User: An aspartate, next to a glutamate in a short helix, marks this site on a Tnp1/En/Spm transposase from Mesangiospermae.

The target is: MGREVTISKLAFLQSRDKHVLQLEEQHTDMRSRIKHLESLVHKLIGHHESVNKNSKKKCNLLDFSGSGKIVAEGHWSSSDPVELVHFVPLGLNATRVWVDIPRVPNASLWMPTSELHCIEDAIGTTIAWPSDKVVML

The starting nanobody is: QVQLVESGGGLVRPGGSLRLSCAASGSLSGLRFMGWYRQAPGKQRELVARIFSSGRTLYADSVKGRFTISRDNAKNAVYLQMNSLKPEDTAVYYCNALIDRGGFVMYWGQGTQVTVSS

Predicted structure:
């Protein structure tokens, strides 16, 4: 009486042990894949943070007439007086800036050229702006 | 909502020509300009050419005399004819538009690769 039940229970326990080992292997594989994904996410976050730390020196351009109005968003390029902006030296008390986003597209440039007269003309290029009208962010 | 889709990029030898196209979908009411920018690896995205709603054009100094921007109002399309291409013209070229919608909104395409190489 007890041997046949014992033999059937042993076969059942051996089958269960195989299933448990298979689940442990799957769990180990899944854990390894999760760690790999976590490493990739960490690299992506680190790359994003590195890009942000190396991002342009953002600034706002204030209307040079003194209204206090922001006419464009941009980023700082240079304050060296001998550097050129559209073939003209920057000069003292001026900052060379990239114009990125217009706030007032038709606002006049401080130092217009024959082709560049307003903010929207200068988007994607550099201009000279009064240093006291460049607000670093 | 406006969507911009560029096409016409590819590989070309120095001295060759390419024509980029930008198709705009959606309303262009309030359009101030459309244009082309480019970005080479490790460089700032820079203006290449712009065409205003008035038809006035503007070019970067580095492309004047070689590139021509044009617009087909019937097709809501903007083109960039690129002649006398140089290796330094290699970049992803982006179409953009500035539209007045009660505030100024800048729309960008996803870009098309231009490679100038021997």
């Amino acid at each position: 009486m007890g041997r046949e039940v014992t033999i059937s229970k042993l076969a059942f326990l051996q089958s269960r042990d195989k299933h448990v080992l298979q689940l442990e292997e799957q769990h180990t594989d899944m854990r390894s894949r999760i760690k790999h994904l976590e490493s990739l996410v960490h690299k992506l976050i680190g790359h994003h943070e590195s890009v942000n730390k190396n991002s342009k020196k953002k600034c706002n351009l204030l209307d040079f007439s003194g209204s206090g109005k922001i006419v464009a968003e941009g980023h700082w390029s240079s304050s060296d007086p001998v550097e050129l902006v559209h073939f003209v030296p920057l000069g003292l008390n001026a900052t060379r800036v990239w114009v990125d986003i217009p706030r007032v597209p038709n606002a006049s440039l401080w130092m217009p050229t024959s082709e560049l007269h307003c903010i929207e003309d200068a988007i994607g290029t550099t201009i000279a702006w009064p240093s006291d009208k460049v607000v670093m962010l | 909502q406006v969507q911009l889709v560029e096409s016409g990029g590819g590989l070309v030898r120095p001295g060759g020509s390419l024509r980029l196209s930008c198709a705009a979908s959606g309303s262009l009411s309030g359009l101030r300009f459309m244009g082309w920018y480019r970005q080479a690896p490790g460089k700032q995205r820079e203006l290449v050419a712009r065409i205003f709603s008035s038809g006035r054009t503007l070019y970067a100094d580095s492309v004047k005399g070689r590139f021509t921007i044009s617009r087909d109002n019937a097709k809501n399309a903007v083109y960039l004819q690129m002649n006398s291409l140089k290796p330094e013209d290699t970049a992803v070229y982006y179409c953009n538009a500035l539209i007045d919608r009660g505030g100024f909104v800048m729309y960008w395409g996803q870009g098309t690769q231009v490679t100038v190489s021997s």

How do they meet?

Advisor: Every structure and binding effect here is computed, and none is measured. Numbering is sequential along each chain. Binder Arg56 forms a salt bridge with that aspartate, target Asp121, and binder Arg32 forms one with target Glu120. Binder Arg50 hydrogen-bonds to the nearby target backbone, while phenylalanines and leucines supply packing.

User: What happens with R32P, F52Q and R56L together?

Advisor: Predicted affinity decreases sharply. In the parent sequence, Arg32 in CDR1 and Arg56 in CDR2 pair with target Glu120 and Asp121, and binder Phe52 lies against both acids. The mutant gives up both charges and the ring, and it cannot be placed reliably. No single edit can be blamed.

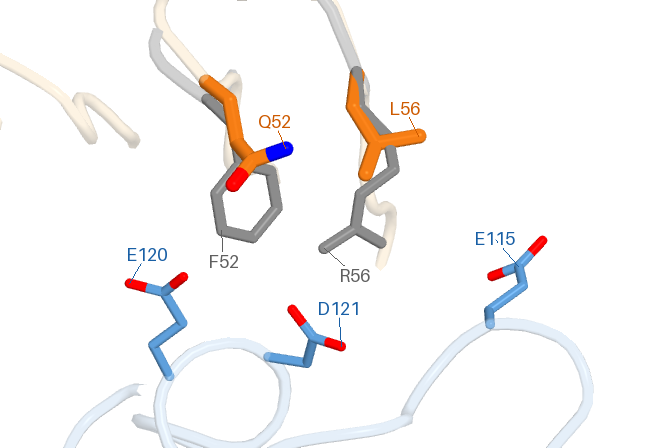
R56L and F52Q are overlaid on the earlier pose near target Glu115, Glu120 and Asp121, with old side chains gray, new ones orange and target residues blue. These views use one predicted model apiece and draw its polar contacts as dashes; the description keeps to bonds found in a majority of the models.

User: How about L28I, D100Y and R101L?

Advisor: This combination is predicted to weaken binding. Binder Leu28 in CDR1 and Asp100 and Arg101 in CDR3 have no persistent target contacts, and the mutant's pose is uncertain, so contacts do not explain the loss.

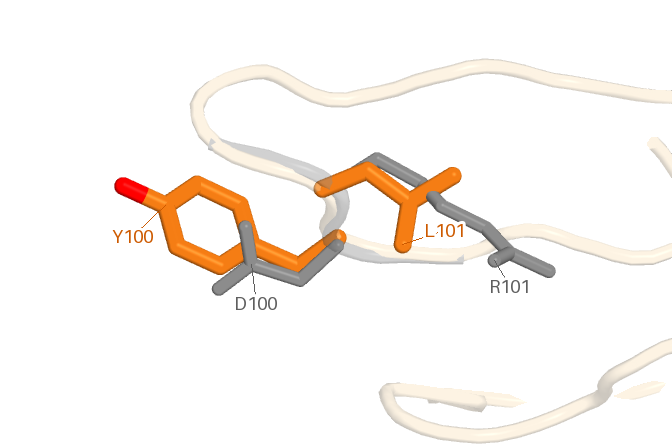
R101L and D100Y are overlaid on the earlier pose, with no target residue close enough to draw.

User: What does L98P do?

Advisor: It is predicted to be strongly deleterious. Leu98 in CDR3 rests against target Pro102 and Pro105. The mutant has no dependable pose, but proline probably shrinks that nonpolar contact and may distort the base of the loop.

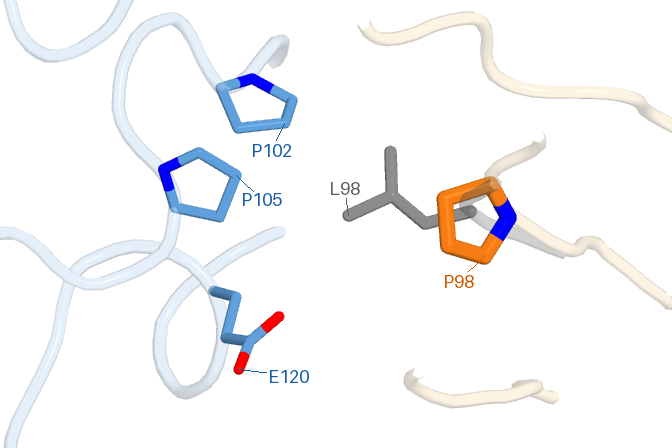
L98P is overlaid near target Pro102, Pro105 and Glu120.

User: And L58I?

Advisor: Computed binding goes up, and this mutant becomes the parent sequence. Leu58 in CDR2 touches target Glu115, Leu116 and Asp121, whereas isoleucine keeps only the latter two. Binder Tyr37 also stops packing against target Ile123. Branching nearer the backbone may suit this spot, but the contacts alone do not explain the gain.

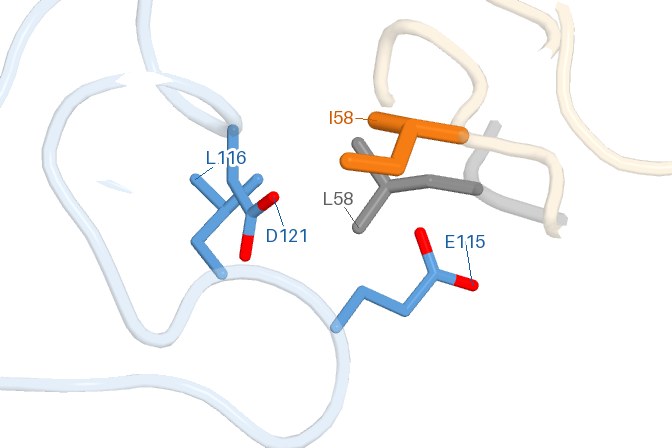
L58I is shown with target Glu115, Leu116 and Asp121.

User: What comes of F104R?

Advisor: Computed binding goes down steeply. Phe104 in CDR3 lies against target Pro105, and aromatic rings generally pair well with proline. A flexible, charged arginine is presumably a poor substitute, though the mutant's placement is unresolved.

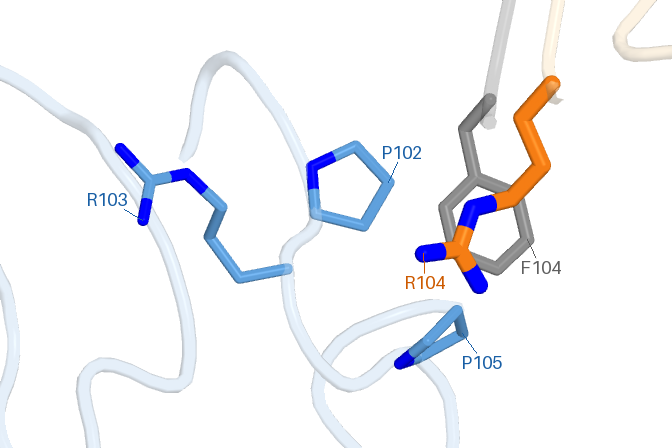
F104R is overlaid near target Pro102, Arg103 and Pro105.

User: How does R32H fare?

Advisor: It is predicted to weaken binding greatly. Binder Arg32 both touches target Pro105 and forms a salt bridge with Glu120. Histidine offers only a hydrogen bond to Glu120. Being shorter and mostly uncharged, it apparently fills neither role well.

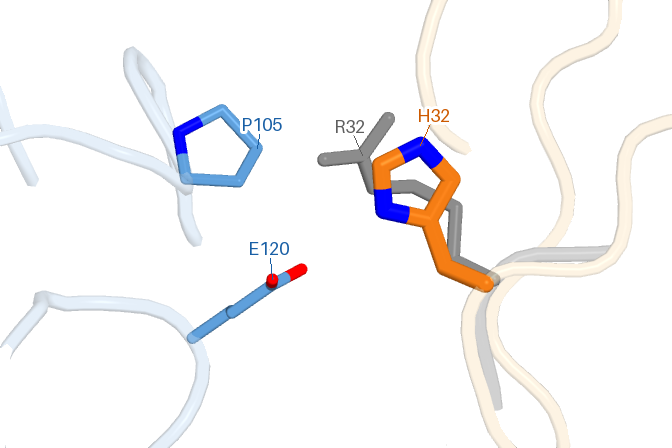
R32H is shown with target Pro105 and Glu120.

User: What about R56F?

Advisor: Predicted affinity decreases by a wide margin. Phenylalanine cannot reproduce the salt bridge from binder Arg56 to target Asp121, and no clear pose emerges. This suggests that the position needs its positive charge.

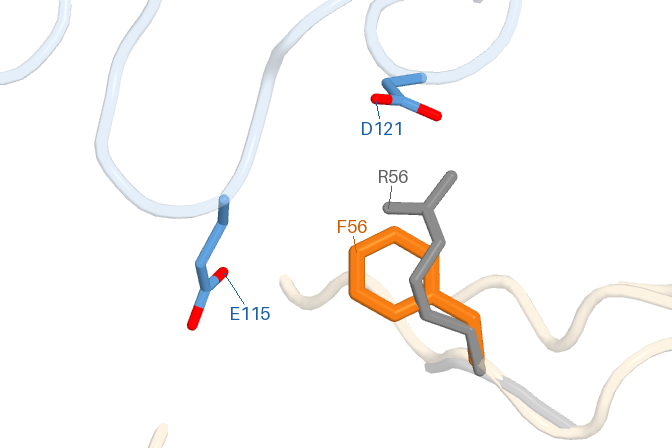
R56F is overlaid near target Glu115 and Asp121.

User: And F33N?

Advisor: The edit is predicted to be highly deleterious. Phe33 in CDR1 covers target Glu120 and Ile123. Small, polar asparagine probably cannot supply that surface, although the mutant's own contacts are uncertain.

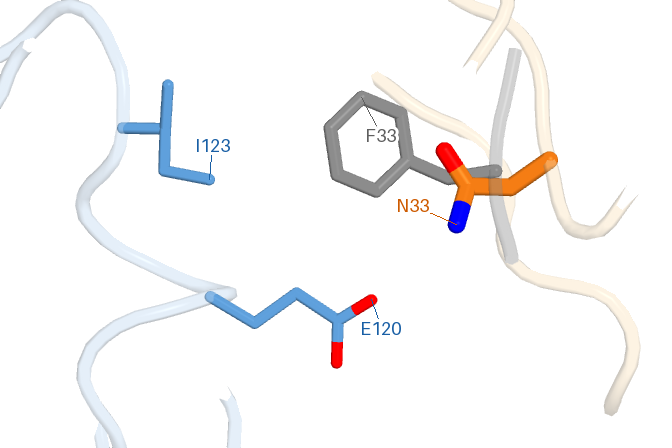
F33N is overlaid near target Glu120 and Ile123.

User: What does R32N do?

Advisor: Computed binding goes far down, leaving no reliable pose. Asparagine lacks the charge that binder Arg32 offers target Glu120 and probably the reach to Pro105. As with histidine, hydrogen-bonding ability alone seems insufficient.

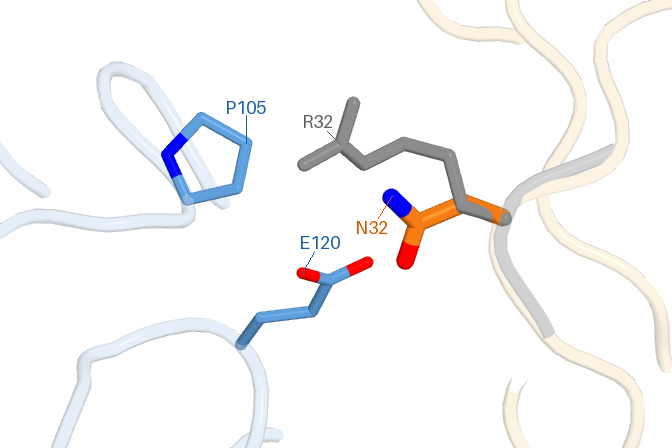
R32N is overlaid near target Pro105 and Glu120.

User: How do L28I, I58L and F104Y do together?

Advisor: They are predicted to weaken binding severely. In the parent sequence, Leu28 has no lasting target contact, Ile58 touches target Leu116 and Asp121, and Phe104 meets target Pro105. The edits are chemically mild, yet the mutant cannot be positioned with confidence. I58L reverses an earlier gain, but the contacts leave the size of the loss unexplained.

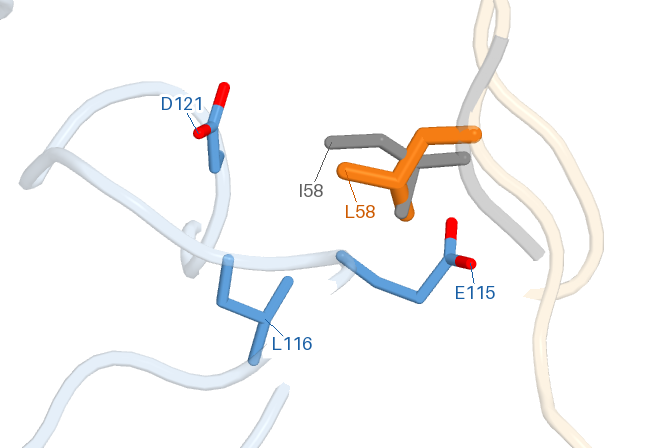
I58L is shown with target Glu115, Leu116 and Asp121.

User: What happens with R50L?

Advisor: Predicted affinity decreases greatly. Arg50 in CDR2 hydrogen-bonds to the backbone of target Glu120, Asp121 and Ile123, and leans on Ile123. Leucine's side chain cannot donate hydrogen bonds, which may be why the mutant finds no settled pose.

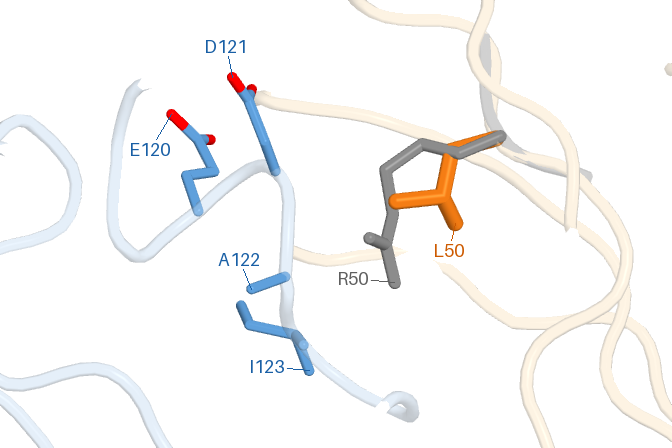
R50L is overlaid near target Glu120, Asp121, Ala122 and Ile123.

User: And S54D with I58L and F104Y?

Advisor: This set is predicted to strengthen binding, and all three edits enter the parent sequence. The pose shifts. Binder Tyr104 keeps the ring's contact with target Pro105, adds Pro102 and Glu120, and hydrogen-bonds to Glu120, plausibly through its new hydroxyl. Binder Leu58 touches target His86 and Leu116, where isoleucine touches Leu116 and Asp121. Position 54 in CDR2 has no stable contact before or after.

Elsewhere, binder Tyr37 moves its hydrogen bond from the backbone of target Ile123 to that of Gly124, and binder Arg56 gains packing and a backbone hydrogen bond at target Glu115. Binder Arg32 loses target Pro105, and binder Phe33 loses target Ile123.

Tyrosine is a tempting explanation, but the same I58L and F104Y fare badly alongside L28I. The gain therefore belongs to the combination.

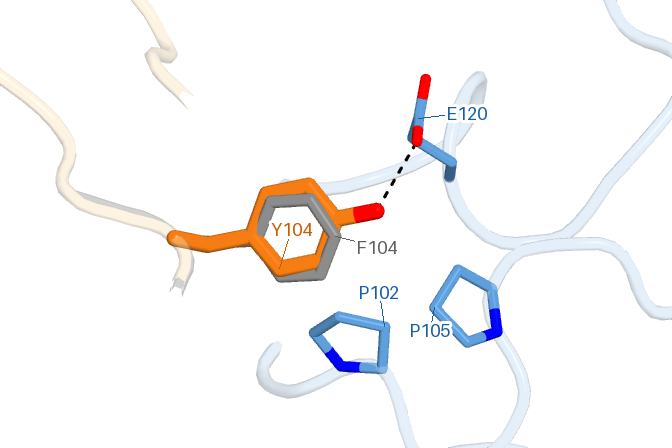
F104Y is shown with target Pro102, Pro105 and Glu120, with the old binder laid onto the new pose.

User: What about R50H?

Advisor: It is predicted to be very deleterious. Binder Arg50 now hydrogen-bonds to the backbone of target Asp121 and Ile123. The mutant's pose is unclear, but histidine is probably too short to span those groups. Together with R50L, this points to a need for a long hydrogen-bond donor.

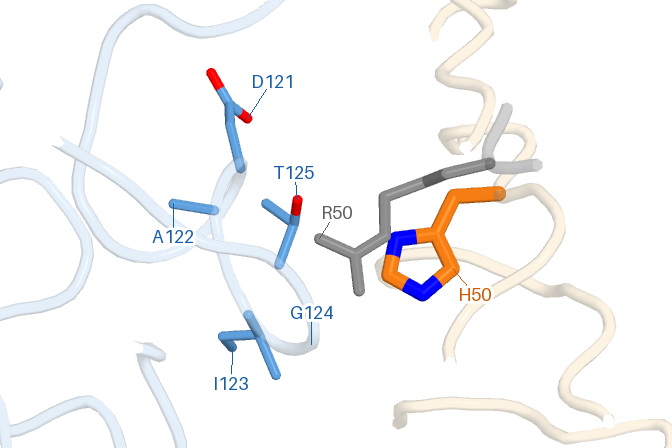
R50H is shown with target Asp121, Ala122, Ile123, Gly124 and Thr125.

User: How does D100V fare?

Advisor: Predicted affinity increases, and the edit joins the parent sequence. In the shifted pose, binder Asp100 sits close to target Glu120, and both are negative. Valine makes no consistent target contact, so relief of repulsion is the likely benefit. Binder framework residue Asp61 also gains contact with target Leu84. The earlier D100Y removes the charge too, but it comes with other edits and before the shift.

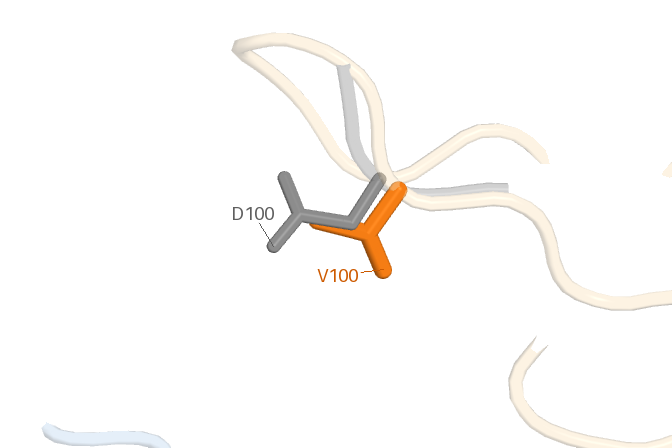
D100V is shown with no target residue close enough to draw.

User: And F52V?

Advisor: Computed binding goes down sharply. Binder Phe52 rests on target Asp121, while valine makes no regular contact, presumably because it is too small to reach. Binder Asp61 also loses target Leu84.

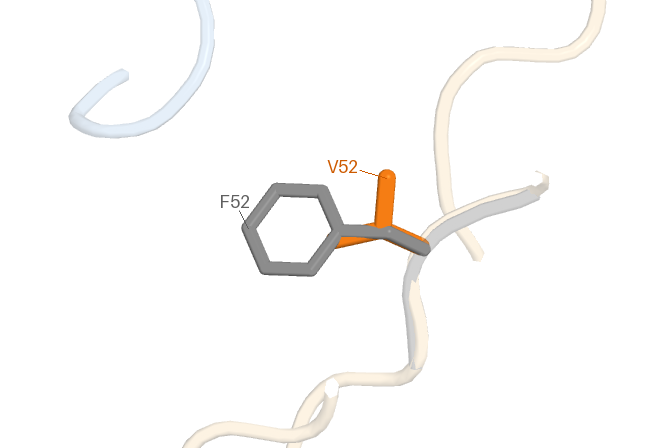
F52V is shown with the old binder laid onto the new pose and no target residue close enough to draw.

User: Which design comes out best overall?

Advisor: It is the one carrying S54D, D100V and F104Y, with position 58 back at leucine. Its predicted binding is far stronger than the starting nanobody's, and its interface is modelled with confidence.

Its sequence is: QVQLVESGGGLVRPGGSLRLSCAASGSLSGLRFMGWYRQAPGKQRELVARIFSDGRTLYADSVKGRFTISRDNAKNAVYLQMNSLKPEDTAVYYCNALIVRGGYVMYWGQGTQVTVSS

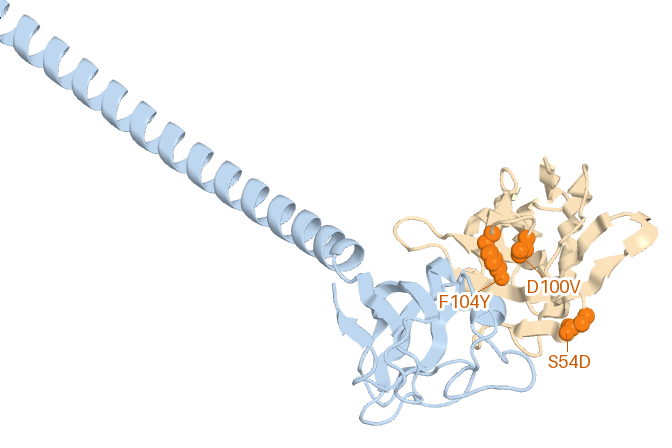
The final complex has the target in pale blue, the binder in pale orange and the side chains that differ from the start as orange spheres.

User: What does this target want from a binder?

Advisor: The predictions favor arginines around the acidic helix: binder Arg32 for target Glu120, binder Arg56 for target Asp121, and binder Arg50 for the adjoining backbone. They also favor aromatic rings, with binder Phe52 against target Asp121 and, in the final combination, binder Tyr104 across target Pro102, Pro105, Glu120 and Ile123. Binder position 58 suits leucine or isoleucine depending on context, and position 100 suits uncharged valine. Framework residues Tyr37, Leu47, Asp61 and Lys64 extend the interface to target Gly124, Thr125, Leu84 and Phe87.

They disfavor replacing those arginines, removing those rings or leaving an acid near target Glu120. Binder Phe33 and Leu98 also look worth keeping: neither holds a steady contact in the final model, but the replacements tried earlier greatly weaken predicted binding.